Biochemist: The target is the mRNA-degrading toxin of the MazEF module from Pseudonocardia, and the binder is an antibody Fv, numbered sequentially along each chain.

Target: MSEIRRGDIRRYEPVLARPGQSLYRVVVSPDAFNQSASPIVLGLHVVDHDPGGLLAVQTGSGGWALIPSIEGVHKRRLGEIVGRLTAEEREAVDRALKAVLDLD

Starting design: VH: QVQLVQSGAEVKKPGASVKVSCRASGYTFTDYIIHWVRQAPGQGLEWMGWSNPDSGKTNYTQKFQGRVTLTTDTSINTAYMELSRLRPDDTAVYYCARIPRFEFLLPYLDPWGQGTLVTVSS VL: QSVLTQPPSASGSPGQSVTISCTGTSNYDLGLYVVSWYQHHPGKAPKLMIYENRRRPSGVPDRFSGSKSGNTASLTVSGLQAEDEADYYCNSRASGNRVVFGGGTKLTVL

Predicted complex (target, then binder):
Amino acid sequence: MSEIRRGDIRRYEPVLARPGQSLYRVVVSPDAFNQSASPIVLGLHVVDHDPGGLLAVQTGSGGWALIPSIEGVHKRRLGEIVGRLTAEEREAVDRALKAVLDLD
Amino acid sequence: QVQLVQSGAEVKKPGASVKVSCRASGYTFTDYIIHWVRQAPGQGLEWMGWSNPDSGKTNYTQKFQGRVTLTTDTSINTAYMELSRLRPDDTAVYYCARIPRFEFLLPYLDPWGQGTLVTVSS
Amino acid sequence: QSVLTQPPSASGSPGQSVTISCTGTSNYDLGLYVVSWYQHHPGKAPKLMIYENRRRPSGVPDRFSGSKSGNTASLTVSGLQAEDEADYYCNSRASGNRVVFGGGTKLTVL
């Protein structure tokens, strides 16, 4: 498996499969964290539909990164890279995360 | 058994339009995205676009901008590809194929329809 | 011109192995995407042989294998049989939520 980097969109292997569950995560943690000994990275769900408003950022593949879905994602659950955010999309995700988390 | 069955061959004059149908059976139609791919004589496979029966959304290559319309009718589990202002170089076999909606980032098309030959000649 | 480059032809004798490459052009990093492979016999619909770089659909024999390293994906057909004579296309995604095919490789069984 290739090295996990910020902005990667990767296949996700859930512990328990559920109907409608997102099978993709975009990595939003910094690379110093991603490439550390931690078993976890921070990711957002990527879904096939726009939930509306400021809750999602569209990716170049037509999927949407769900901003409120930020979670710890175990590295062993991440599979093949299936895409990566462009620089513009990463900036949009960063702005949306700051807004949702009320950060300066 | 999962099937995509396409409408029959068409012969058209330049400037006309063609509408190819792709009827799905054996699966939940709205769980899959329908893609359209063509092959002109002596050429490779050329992706045209996709339609999502669940959302009604579409996407297609810039080459066909303004000429292609992709639609679906969920009441009869059928996808349509309409190509307007036909030219002789639109002569090709047109295929539909599907991808699971929940695996939308994986470009794997299975199954394919049998293909529809569209011939454009004076 | 596709952003995925394949050799136009490949050949091998029955029982041998053949590898078909698929390489991203200078403006396309295949390392960021997954690859699928299709077999196309003239007059039939294309058939999915490999998806997600190396996975085989049910019903595809294990003598078909796929891999990807950096900007190059490969389809390997071992134990060549006469029925393997066909065109083979790699396929991936491109920017703007598009799908692209390589130019195709005609595989001849000698």

How does it sit?

Structural biologist: Heavy CDR-H3 lies across target Y24, with heavy F104 and L105 reaching V47 and V82. Light CDR-L2 forms salt bridges with target R11, E13 and E80, while CDR-L1 meets G83 and R84. All structures and binding effects here are computed, and would need confirming by experiment.

Biochemist: What does light N97E do?

Structural biologist: N97, in CDR-L3, rests against target G62. The mutation is expected to help, and the variant becomes the incumbent. Glutamate keeps that contact and hydrogen-bonds to the target G63 backbone, probably thanks to its longer reach. Heavy L105 also gains contact with G62.

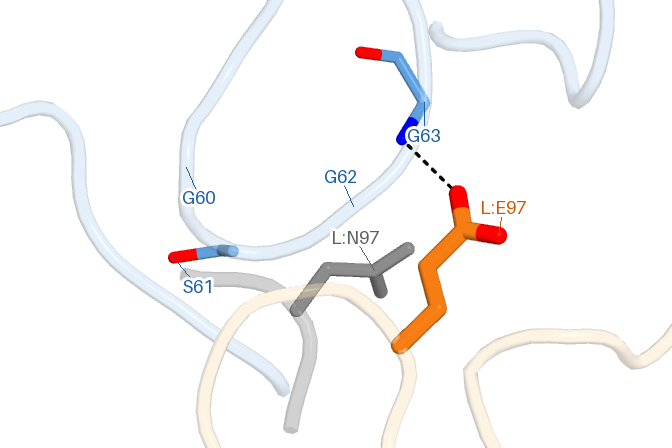
Light N97E beside target G60 to G63, with the old side chain gray, the new orange and target residues blue. Each close-up shows one of several predicted models, with close polar atoms joined by dashes; the description keeps to bonds found in a majority of the models.

Biochemist: And heavy L106F + light Y33F?

Structural biologist: Heavy L106 lies against target R11 and Y24; light Y33 grazes I81 and V82. The pair is expected to hurt badly, leaving no reliable pose. A ring at 106 may crowd the target, but the lost hydroxyl at 33 could also be responsible.

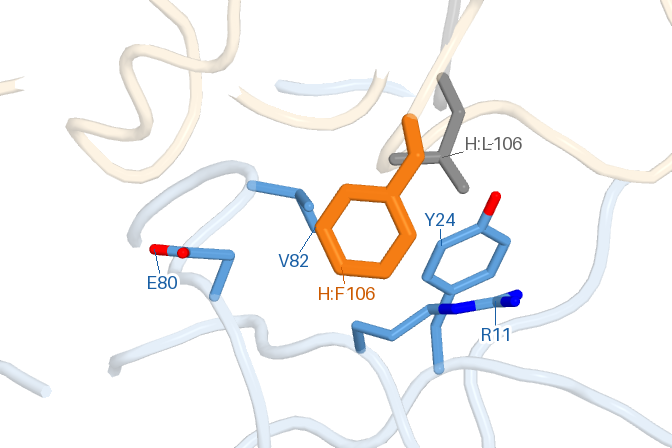
Heavy L106F overlaid on the earlier pose, with target R11, Y24, E80 and V82.

Biochemist: What about heavy F102P + light R93L?

Structural biologist: Heavy F102 touches target G20, and light R93 hydrogen-bonds to the backbone of S61 and V82. Together they are expected to hurt severely, and the placement becomes uncertain. Leucine cannot make those bonds and proline may distort CDR-H3; either could explain it.

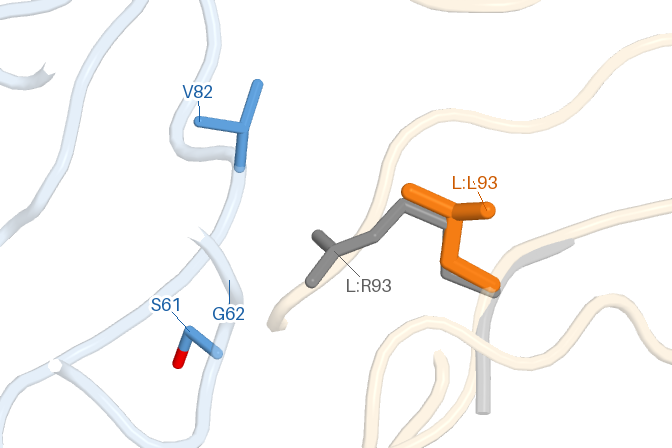
Light R93L overlaid on the earlier pose, with target S61, G62 and V82.

Biochemist: How does light R55G fare?

Structural biologist: R55, in CDR-L2, pairs with target E13 but sits near the similarly charged R11. Removing it is expected to hurt greatly. No dependable pose emerges, suggesting that the salt bridge outweighs the repulsion, or that glycine loosens the loop.

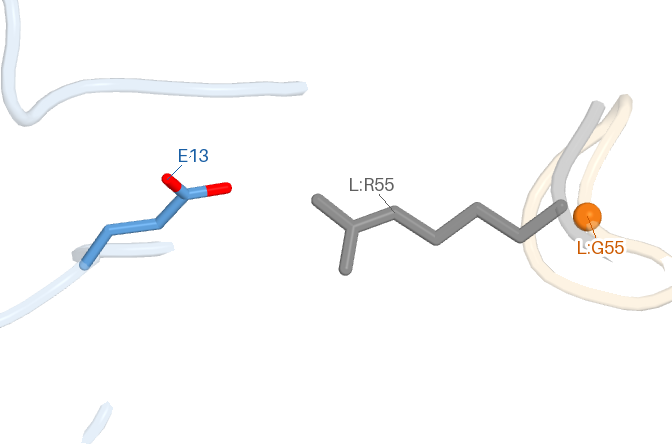
Light R55G with target E13.

Biochemist: What happens with heavy F102W + heavy L106V?

Structural biologist: F102 contacts target G20, and L106 contacts R11 and Y24. This combination is expected to help and is carried forward. W102 meets target L23 and forms a backbone hydrogen bond to Y24, while V106 retains only Y24. Heavy E103 rearranges against Y24, and heavy F104 reaches V46. The loop may settle better, though neither mutation can be credited alone.

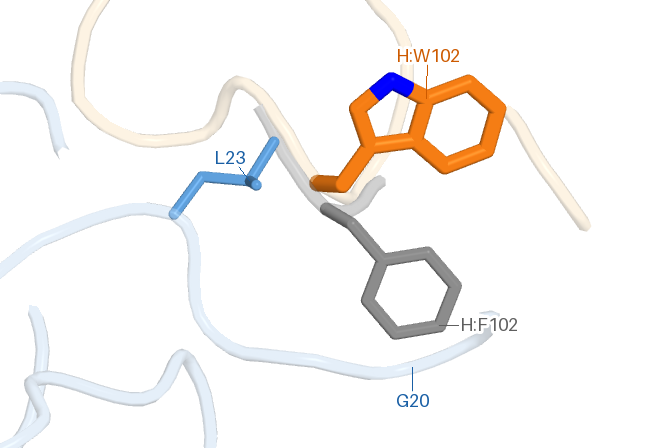
Heavy F102W with target G20 and L23.

Biochemist: And heavy W102A + light L32V?

Structural biologist: W102 holds those L23 and Y24 contacts. Light L32 bonds backbone to backbone with target G83 and leans on R84. The pair is expected to help, giving a new incumbent. A102 only brushes the target, V32 preserves leucine's interactions, and light V34 loses touch with E80. The contacts don't explain the gain, but a large ring at 102 appears dispensable.

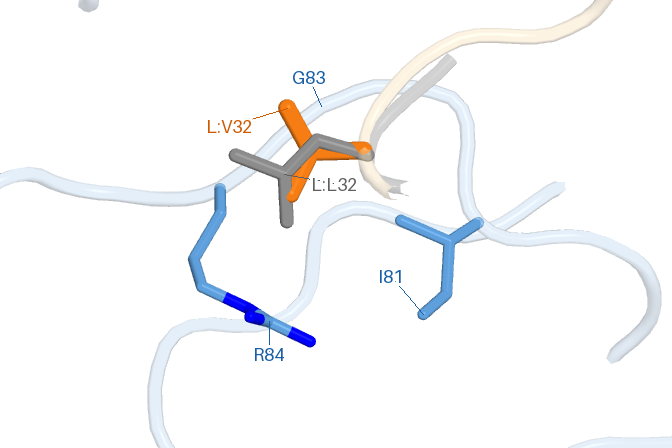
Light L32V with target I81, G83 and R84.

Biochemist: What does heavy E103W do?

Structural biologist: E103 now forms a salt bridge with target R11 and hydrogen bonds with Y24. Tryptophan is expected to hurt substantially, with no trustworthy pose. It probably puts too much bulk where a carboxylate complemented the arginine.

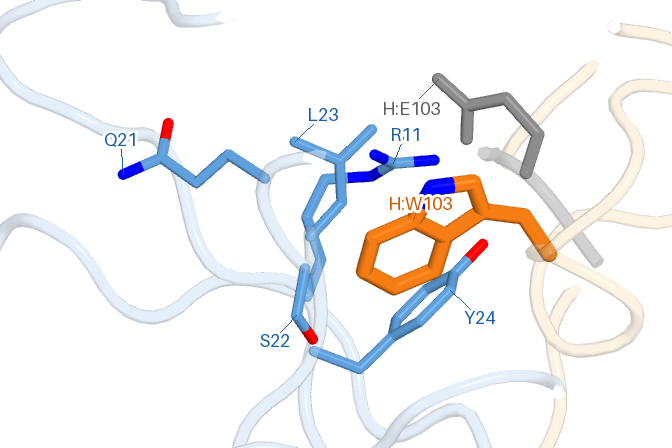
Heavy E103W overlaid on the earlier pose, with target R11 and Q21 to Y24.

Biochemist: How about heavy L105S + light V32Y?

Structural biologist: Heavy L105 nestles among target Y24, G62 and V82, with a backbone bond to Y24. Light V32 meets G83 and R84. The variant is expected to hurt badly and cannot be placed with confidence. Serine likely leaves a hydrophobic patch uncovered, though tyrosine's bulk may contribute.

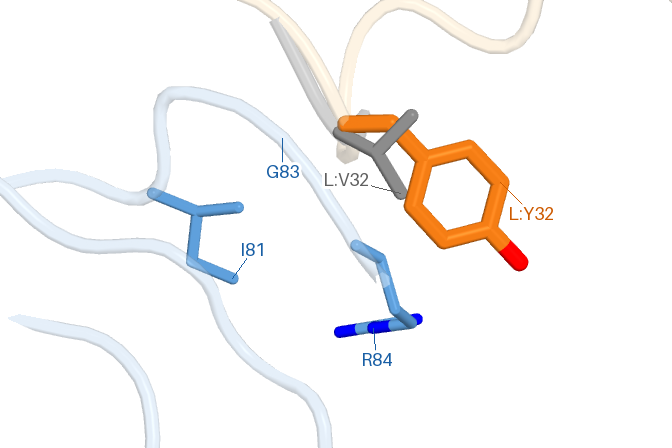
Light V32Y overlaid on the earlier pose, with target I81, G83 and R84.

Biochemist: And light S95A?

Structural biologist: S95, in CDR-L3, skims target G60. The mutation is expected to make little difference, so the incumbent stays. Alanine skims it too, suggesting the hydroxyl contributes little.

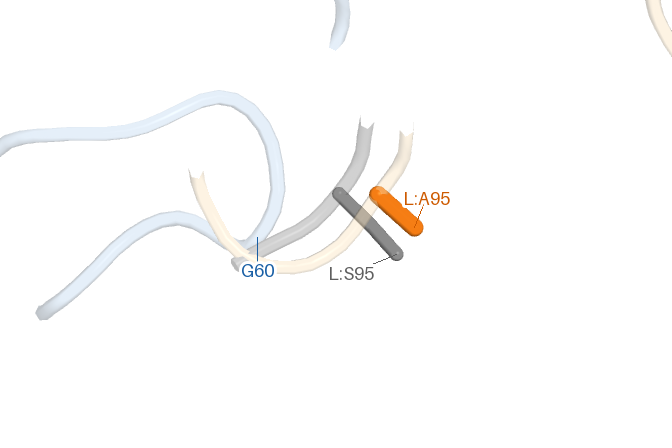
Light S95A with target G60.

Biochemist: What about heavy R101K?

Structural biologist: R101, in CDR-H3, makes glancing contact with target D48. Lysine is expected to neither help nor hurt, and is not adopted. It retains the marginal contact and the positive charge, which plausibly suits the nearby aspartate.

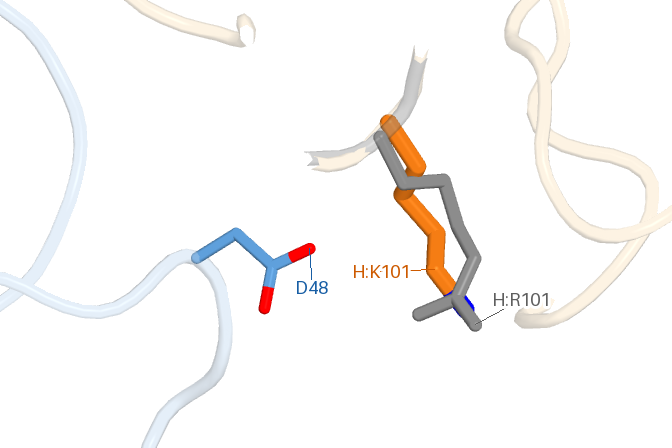
Heavy R101K with target D48.

Biochemist: How does heavy K57T + light V34L fare?

Structural biologist: Heavy K57, in CDR-H2, has no consistent target contact; light V34 sits against V82. These are expected to hurt considerably. T57 stays clear, while L34 adds contact with target E80, and light E52 and N53 lose theirs. Leucine may push CDR-L2 away, although K57T could share the blame.

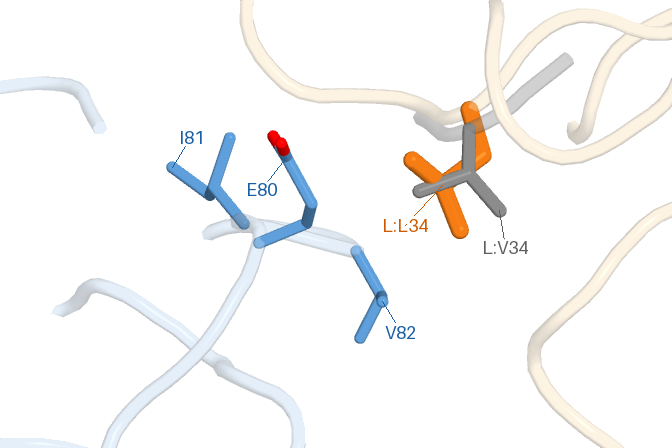
Light V34L with target E80, I81 and V82.

Biochemist: And heavy L105E + light Y33S?

Structural biologist: Heavy L105 covers target Y24, G62 and V82; light Y33 brushes S61, I81 and V82. The pair is expected to hurt severely, and no convincing pose remains. Burying a charge at 105 is probably costly, but losing the ring at 33 might also unsettle CDR-L1.

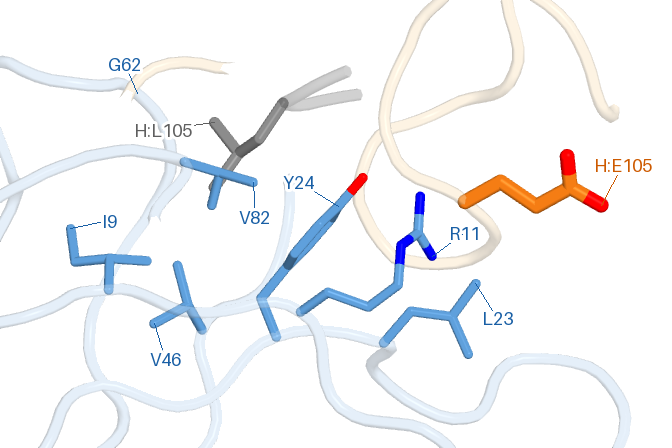
Heavy L105E overlaid on the earlier pose, with target I9, R11, L23, Y24, V46, G62 and V82.

Biochemist: What does light V32Q do?

Structural biologist: V32 has its backbone bond to target G83 and its contact with R84. Binding is expected to stay about the same, so valine remains. Glutamine keeps both interactions, presumably because a backbone bond can accommodate several side chains.

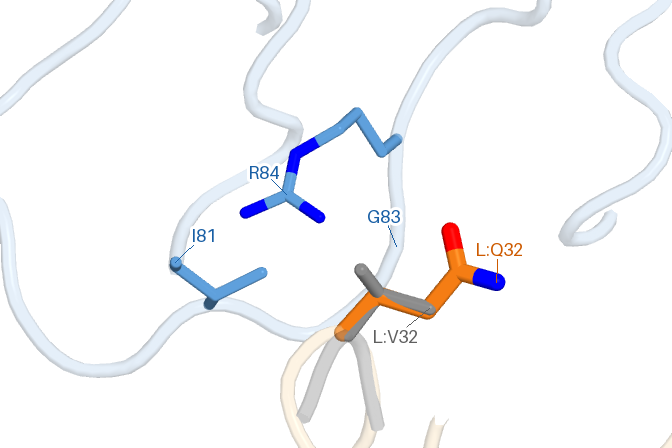
Light V32Q with target I81, G83 and R84.

Biochemist: And heavy R101Y?

Structural biologist: R101 only grazes target D48. Tyrosine is expected to hurt greatly. It presses against D48 and hydrogen-bonds to it, but heavy F104 loses target G63. Since lysine was tolerated, this position may need positive charge or flexibility more than additional contact.

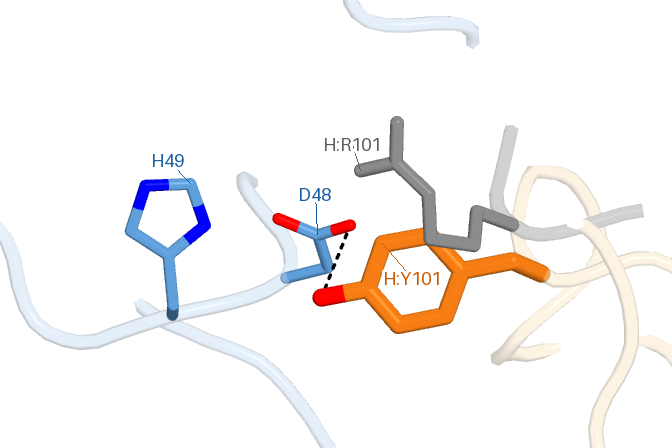
Heavy R101Y with target D48 and H49.

Biochemist: What about light V34K?

Structural biologist: V34 rests on target V82. Lysine is expected to hurt badly, leaving the pose unresolved. A long, charged chain probably fits poorly against valine, and taken with the leucine variant, this suggests limited room.

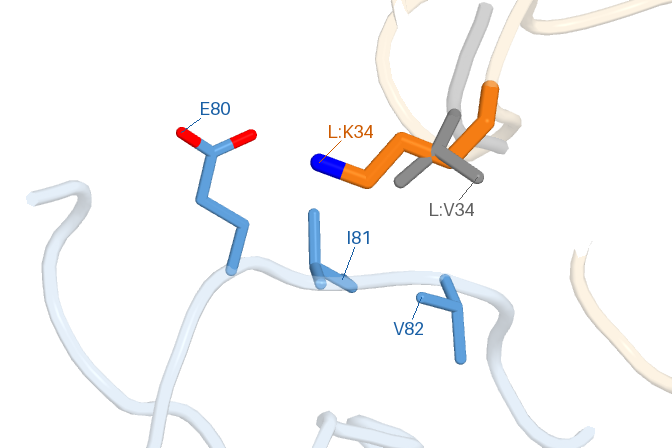
Light V34K with target E80, I81 and V82.

Biochemist: How does heavy R101Y + light E52N fare?

Structural biologist: Heavy R101 skims target D48, while light E52 forms a salt bridge with R11 and touches E80. The combination is expected to hurt substantially, with no reliable placement. Asparagine gives up the charge pairing, but R101Y was already damaging alone, so E52N's share is unknown.

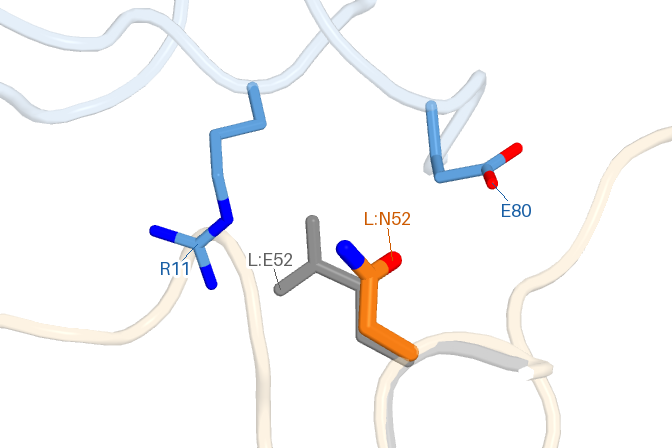
Light E52N overlaid on the earlier pose, with target R11 and E80.

Biochemist: And heavy Y108R?

Structural biologist: Y108, in CDR-H3, makes no lasting contact with the target. The mutation is expected to help and is kept. Arginine makes none either, so contacts don't explain the gain; an effect on loop shape or overall charge is possible.

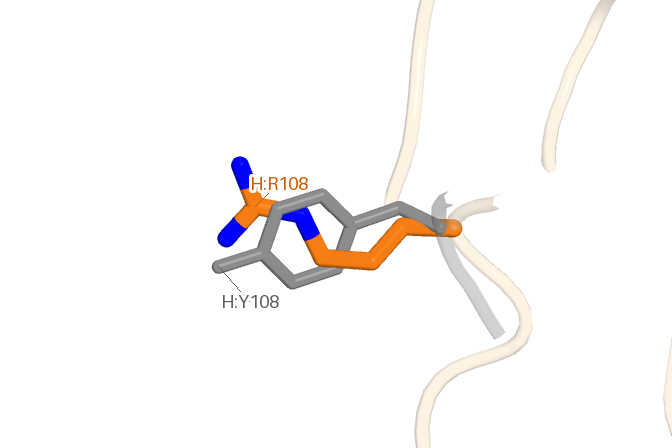
Heavy Y108R, with no target residue close enough to draw.

Biochemist: Which design comes out best?

Structural biologist: That one, combining heavy F102A + L106V + Y108R with light L32V + N97E. It is predicted to bind far better than the starting design, with a confidently modelled interface.

Final design: VH: QVQLVQSGAEVKKPGASVKVSCRASGYTFTDYIIHWVRQAPGQGLEWMGWSNPDSGKTNYTQKFQGRVTLTTDTSINTAYMELSRLRPDDTAVYYCARIPRAEFLVPRLDPWGQGTLVTVSS VL: QSVLTQPPSASGSPGQSVTISCTGTSNYDLGVYVVSWYQHHPGKAPKLMIYENRRRPSGVPDRFSGSKSGNTASLTVSGLQAEDEADYYCNSRASGERVVFGGGTKLTVL

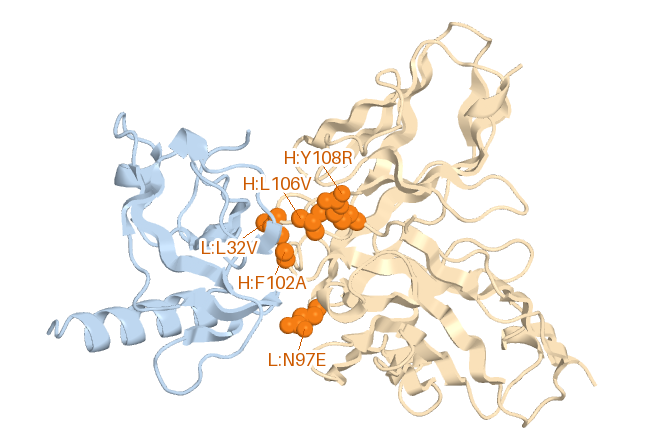
The final complex, target pale blue and binder pale orange, with side chains that differ from the start as orange spheres.

Biochemist: So what does this target want from a binder?

Structural biologist: The predictions favor hydrophobic heavy F104, L105 and V106 over target Y24 and its neighbors V46, V47 and V82, with a compact light V34 against V82. Around that core they favor complementary charges: heavy E103 and light E52 for target R11, light R55 for E13, and light R54 for E80, which light N53 also hydrogen-bonds.

Exposed target backbone supplies further anchors: G83 for light 32, S61 for light R93, and G60 for light G96. Glutamate is preferred at light 97, beside target G62, as are arginine or lysine at heavy 101 and arginine at heavy 108. Heavy 102 can be small, and light 32 and 95 tolerate modest changes.

The predictions argue against stripping the charge from heavy 103 or light 55, tyrosine at heavy 101, and longer side chains at light 34. Polar residues at heavy 105 also look unfavorable, though that evidence comes only from paired mutations.